The target was a cyanobacterial serine/threonine-protein kinase B, possibly a single domain of it: MDAKELIRLYNSGQRYFPAANLVRVKLIAAYLPGINLWGADLRRANLAKAKLWGADLSHANLANANLTRANLSGVKLNQANLRGAKLNLAKFYGADFTGAYYDDSTRFSRGFDPESRNMQKF

The starting design was a 67-residue minibinder: MTEKELLKLFLDKIDSGELKDKNPDQLFDILFELIDAAGFKDPDSRVRIIGRASEALEEREEREEKQ

Predicted starting complex, target first:
Amino acid sequence: MDAKELIRLYNSGQRYFPAANLVRVKLIAAYLPGINLWGADLRRANLAKAKLWGADLSHANLANANLTRANLSGVKLNQANLRGAKLNLAKFYGADFTGAYYDDSTRFSRGFDPESRNMQKF
Amino acid sequence: MTEKELLKLFLDKIDSGELKDKNPDQLFDILFELIDAAGFKDPDSRVRIIGRASEALEEREEREEKQ
């Protein structure tokens, strides 16, 4: 599935996209609040500046994804793979990172503490 | 209760100082409780409220950092 198809379906009212294959998709600044991408493959996706508040990204594979400046407020990231992901300057008020995993390549904003968010280091 | 009324209630609690000891994640826990209690049937209501609240909190933090 490419970015144009995803956005078209979302704009038509579709919200549920479980296990979608979105590897390397370009969704820069996309407007996708509340989208359900549970278990989606988003490896190396570019989600910089995306509006994702209230989305469900639980179990999603976001390895090496670019989430720089994304709005992730209220997002579920339970058990998501964030290894190598870039979360610089992202907003995440009320986001749930429980069980999400990261590594030394994952980039967070200053002052972010993944252990206090119940994340796991791999 | 409308989405605007709920958001106003939430922001009024913040601006009155009632929630002065709460960090942004704790504020969102309160917001989620208010949304649940309001019982909106439209699933997009929760999403819109989260987005508006996120923007409002960001604006308040920016003002505090400039003081």

The site lay mostly on target loops, met by the binder's second and third helices. From helix 2, P24 and F28 rested against target Y93, with F28 also covering target G94, while D25 hydrogen-bonded to the G94 backbone and formed a salt bridge with target R117. Along helix 3, V47 sat on target P33 and G34 and made a backbone hydrogen bond to target W53. I50 leaned on target S73, S54 hydrogen-bonded to target N71 and S73, E58 paired with target K91, and E61 lay against and hydrogen-bonded to target Y93. All structures and binding effects here were model predictions, and experiments might show otherwise.

Round 1 tried S54Q, which was predicted to impair binding severely. Serine had linked target N71 and S73, and with glutamine the binder could no longer be placed reliably. The longer side chain probably overshot partners that a small hydroxyl could reach.

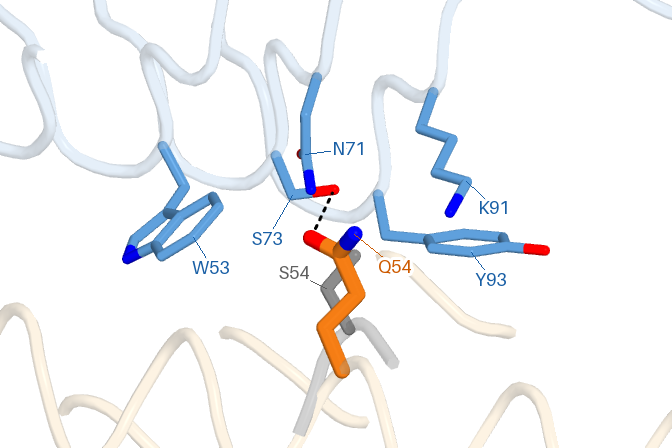
S54Q is shown with the old side chain in gray, the new one in orange, and target W53, N71, S73, K91 and Y93 in blue. In every panel, a dashed line is a polar contact in that particular model; the text follows the consensus of the predictions, so the two can differ.

In round 2, D25N, V47I, I50V and E61F together were expected to reduce affinity sharply. No convincing complex emerged. Asparagine lacked the charge to pair with target R117, and phenylalanine could not keep the hydrogen bond to target Y93, though neither loss was tested alone.

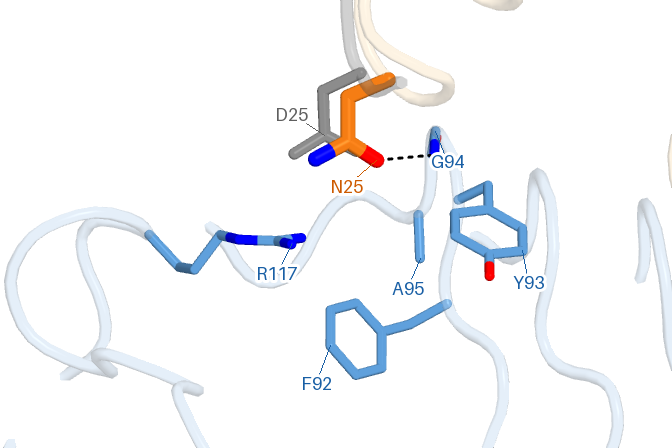
D25N is shown beside target Y93, G94 and R117.

Round 3 combined P24A, E55Q, E58T and E61K and was predicted to impair binding greatly. The binder's position became uncertain. Removing three acids and adding a lysine may have made helix 3 a poor partner for target K91, while the proline against target Y93 was also gone.

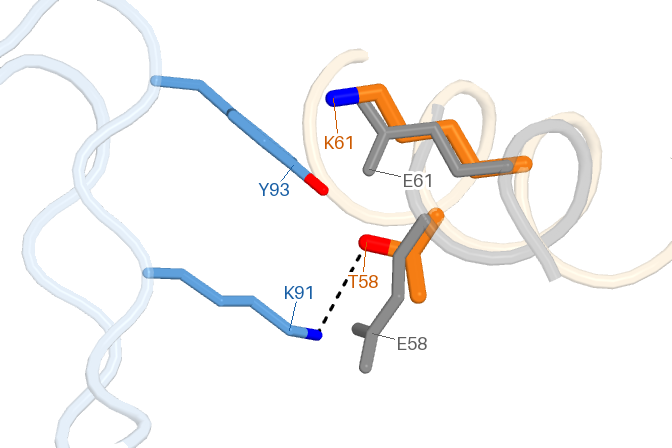
E58T and E61K appear with target K91 and Y93.

F32L, in round 4, was expected to reduce affinity. The phenylalanine had only grazed target G74 and G94, yet the leucine variant had no dependable placement. Such light contacts did not explain the loss.

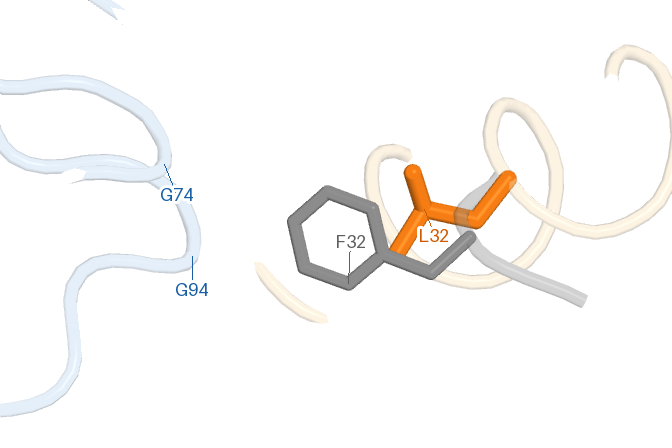
F32L is drawn near target G74 and G94.

Round 5 made F28M, which was predicted to impair binding. Methionine touched target Y93 and G94 just as phenylalanine had. In these surroundings, a flexible chain may have filled the space less well than a rigid ring.

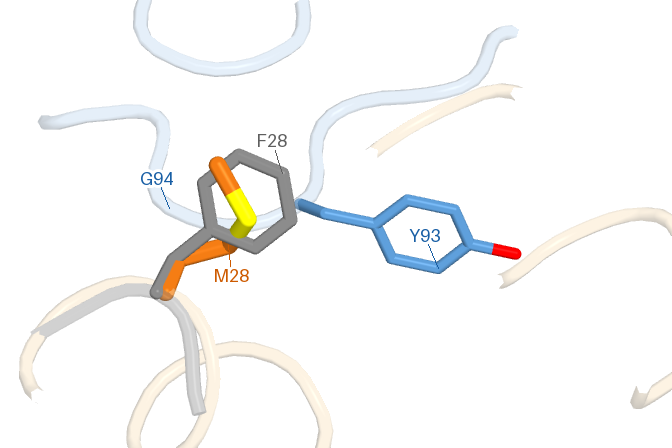
F28M is shown with target Y93 and G94.

With P24F, V47Y, I50Y and G51Y, round 6 was expected to reduce affinity drastically. No clear binding arrangement remained. The original residues had lain against or near target Y93, P33, G34, S73 and W53, and four added rings plausibly crowded those loops.

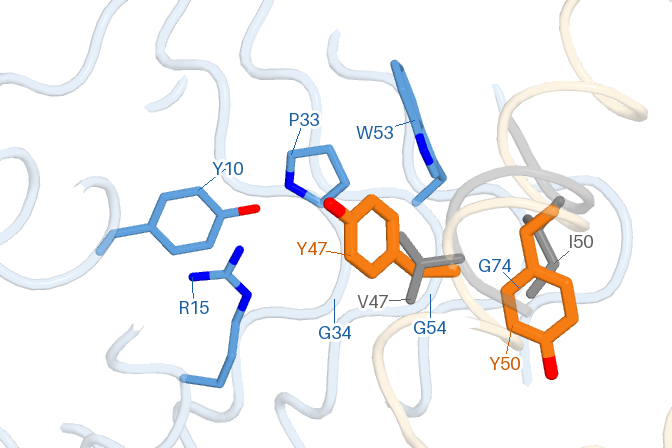
I50Y and V47Y appear among target P33, G34, W53, G54 and G74.

Round 7 brought F28M, G51K, E55Q and E58D, a set predicted to impair binding severely. The complex was poorly defined. Lysine added bulk where glycine had skimmed target W53, and aspartate shortened the reach toward target K91; either might have compounded the cost of F28M.

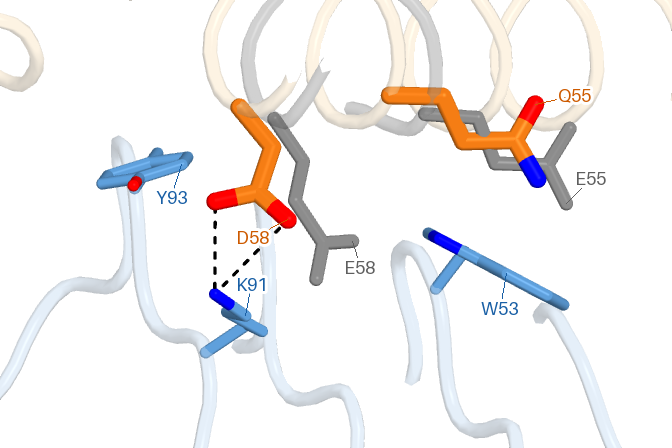
E58D and E55Q are drawn with target W53, K91 and Y93.

Round 8 combined E3D, L19Y, F28M and F32L and was predicted to improve binding, giving a new best design so far. M28 kept the contacts with target Y93 and G94, and L32 now settled against G94, although binder E61 retained only its hydrogen bond to Y93. Neither D3 in helix 1 nor Y19 in a binder loop touched the target steadily. Since F28M and F32L had each been unfavorable alone, the two may have fitted better as neighbors, or the other mutations may have adjusted the fold. All four were carried forward.

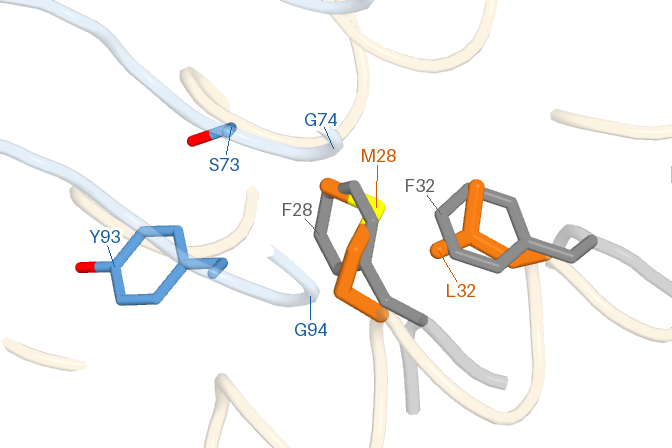
F28M and F32L are shown beside target S73, G74, Y93 and G94.

On that background, round 9 tried D25T, M28R and E58M, which were expected to reduce affinity greatly. The variant found no reliable seat. It lacked the acids that had paired with target R117 and K91, and arginine probably suited the patch on target Y93 and G94 poorly.

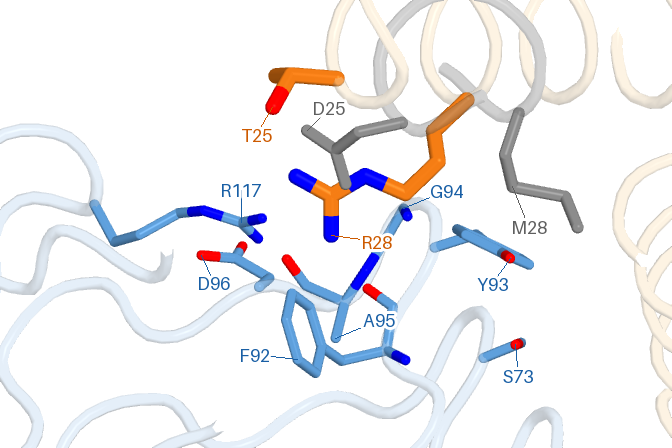
M28R and D25T, laid onto the earlier design's pose, appear with target Y93, G94 and R117.

G51W, L57V, E58W and E61I, in round 10, were predicted to impair binding heavily. The docking was uncertain. Tryptophan may have collided with target W53, while the other changes shortened a leucine resting on target Y93 and removed the polar partners of target K91 and Y93.

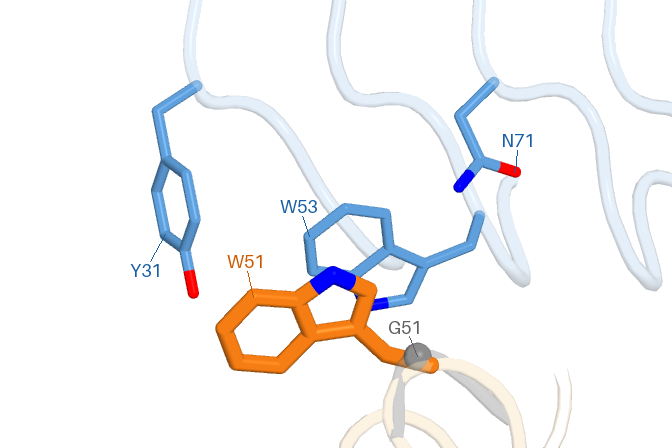
G51W, laid onto the earlier design's pose, appears with target Y31, W53 and N71.

Round 11 tested E58T alone, which was expected to leave affinity about unchanged. Threonine still lay against target K91, and a hydrogen bond replaced the salt bridge, apparently an even trade. The best design so far kept E58.

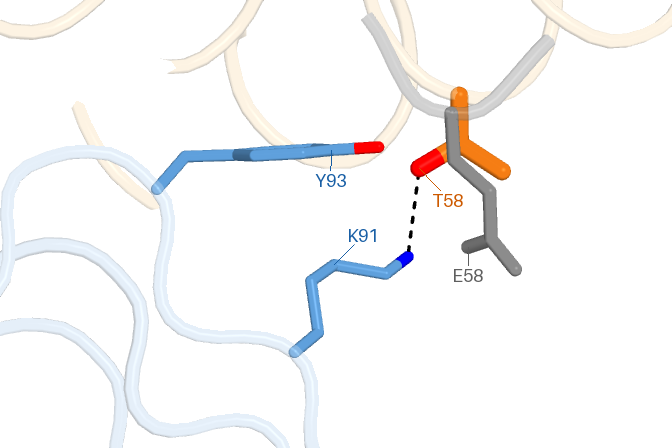
E58T is shown beside target K91 and Y93.

In round 12, D29F was predicted to improve binding, and it was kept. Aspartate on helix 2 had scarcely reached target G94, whereas phenylalanine packed against it. Glycine leaves its backbone exposed, which likely offered a flat surface better suited to a ring than to a carboxylate.

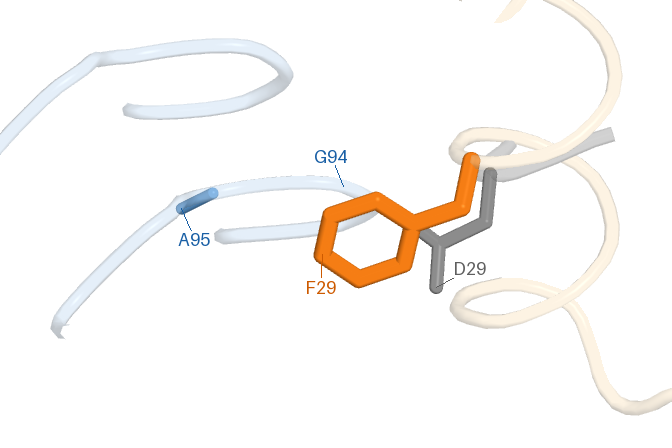
D29F is drawn with target G94 and A95.

Round 13 introduced I50Y, L57M, E58W and E61F, together expected to reduce affinity steeply. No trustworthy complex resulted. By then I50 nestled among target W53, S73 and G74, where tyrosine may have been too large, and the acids facing target K91 and Y93 were removed as well.

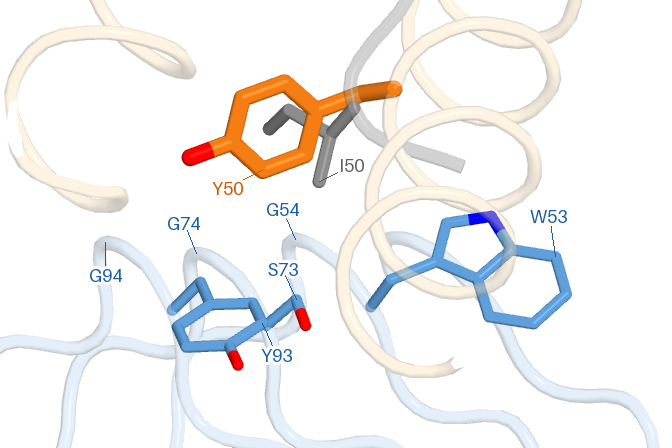
I50Y appears among target W53, G54, S73 and G74.

L27Q, E58T and K66R, in round 14, were expected to enhance affinity, and all three entered the best design so far. T58 again exchanged the salt bridge with target K91 for a hydrogen bond, this time also giving up a contact with target Y93, against which binder E61 packed once more. Binder Q27 and R66 made no lasting target contact. E58T had been neutral earlier, so the gain may have come indirectly from those two or from the combination.

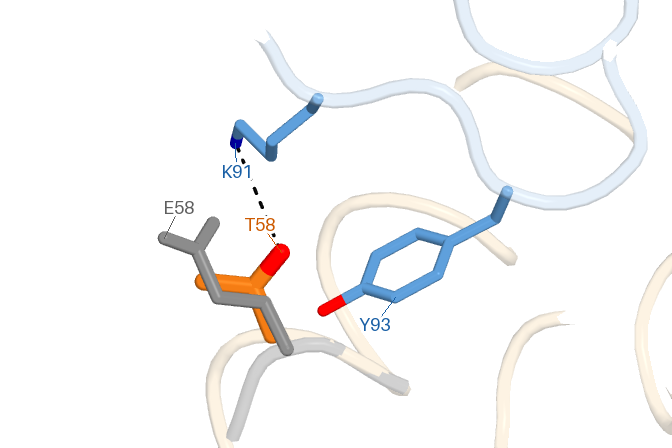
E58T is drawn next to target K91 and Y93.

Round 15 made S54E, which was predicted to impair binding. Glutamate kept the hydrogen bond to target N71 and gained a salt bridge with target K91, but merely pressed against target S73. Meanwhile, target Y93 gained packing from binder D25 and lost it from E61. The new charge pair apparently did not repay the extra bulk and the missing bond to S73.

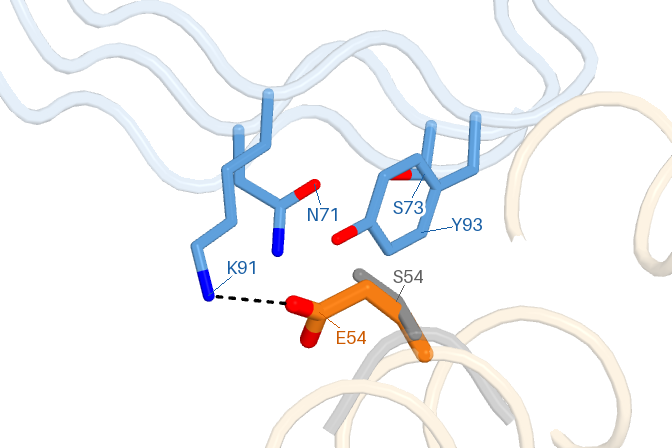
S54E is shown with target N71, S73, K91 and Y93.

In round 16, D25E, V47T, I50Q and T58I were predicted to impair binding severely. The binder had no well-defined position. Polar groups replaced the hydrocarbon lying on target P33, G34 and W53, the acid facing target R117 grew longer, and the hydroxyl bonded to target K91 disappeared. Any of these could have contributed.

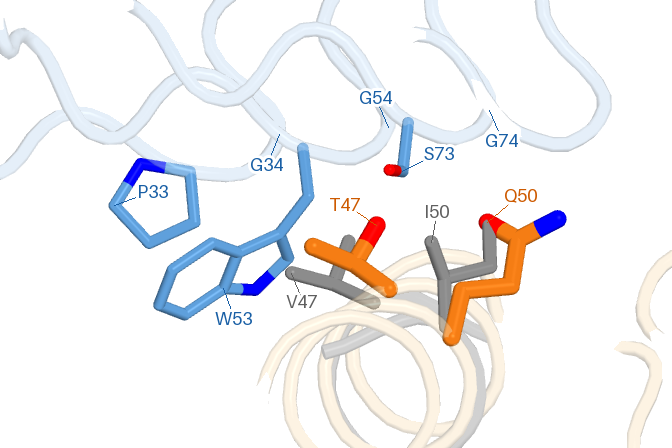
V47T and I50Q appear with target P33, G34, W53, S73 and G74.

Round 17 tried S54T, which was expected to reduce affinity. Threonine touched and hydrogen-bonded to target S73 but lost target N71, and binder E61 again stopped packing against target Y93. Even one added methyl group seemed to disturb the geometry that let serine engage both partners.

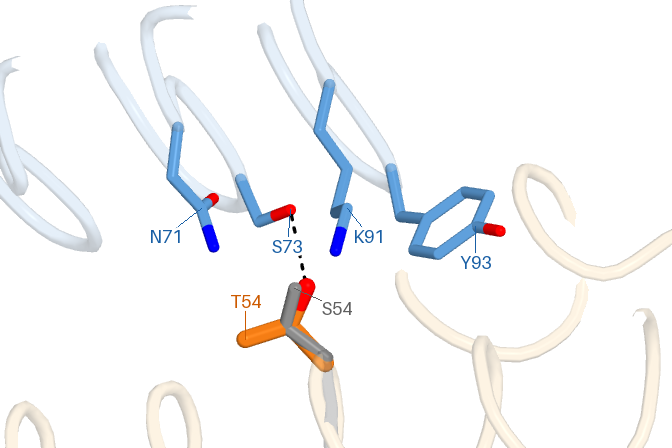
S54T is drawn beside target N71, S73, K91 and Y93.

The best design overall came from round 14. Its mutations, E3D, L19Y, L27Q, F28M, D29F, F32L, E58T and K66R, were together predicted to improve binding greatly over the start, and its interface was modelled with confidence.

Its sequence was: MTDKELLKLFLDKIDSGEYKDKNPDQQMFILLELIDAAGFKDPDSRVRIIGRASEALTEREEREERQ

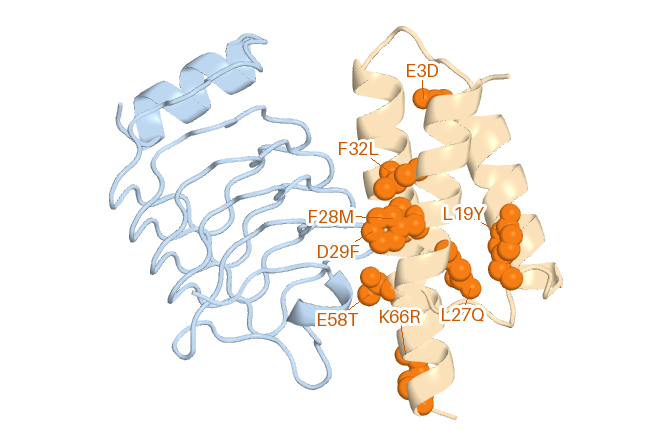
The whole final complex shows the target in pale blue and the binder in pale orange, with side chains that differ from the start as orange spheres.

For this target, the predictions favored nonpolar cover over its Y93 and G94, supplied by binder P24, M28, F29, L32 and L57. The ring at position 29 was the only gain traced to one mutation; M28 and L32 were favored only together, alongside D3 and Y19. Around that patch, binder D25 paired with target R117, E61 hydrogen-bonded to target Y93, and either glutamate or threonine at 58 served target K91. Binder position 54 called for serine, the only residue tried that hydrogen-bonded to both target N71 and S73.

Near target P33, G34 and W53, the predictions favored keeping the binder's aliphatic V47 and I50 and its tiny G51. They disfavored anything larger at 54, and combinations that put bulky or polar groups at 47, 50 and 51 or stripped the acids from 25 and 61, although those five positions were never changed singly.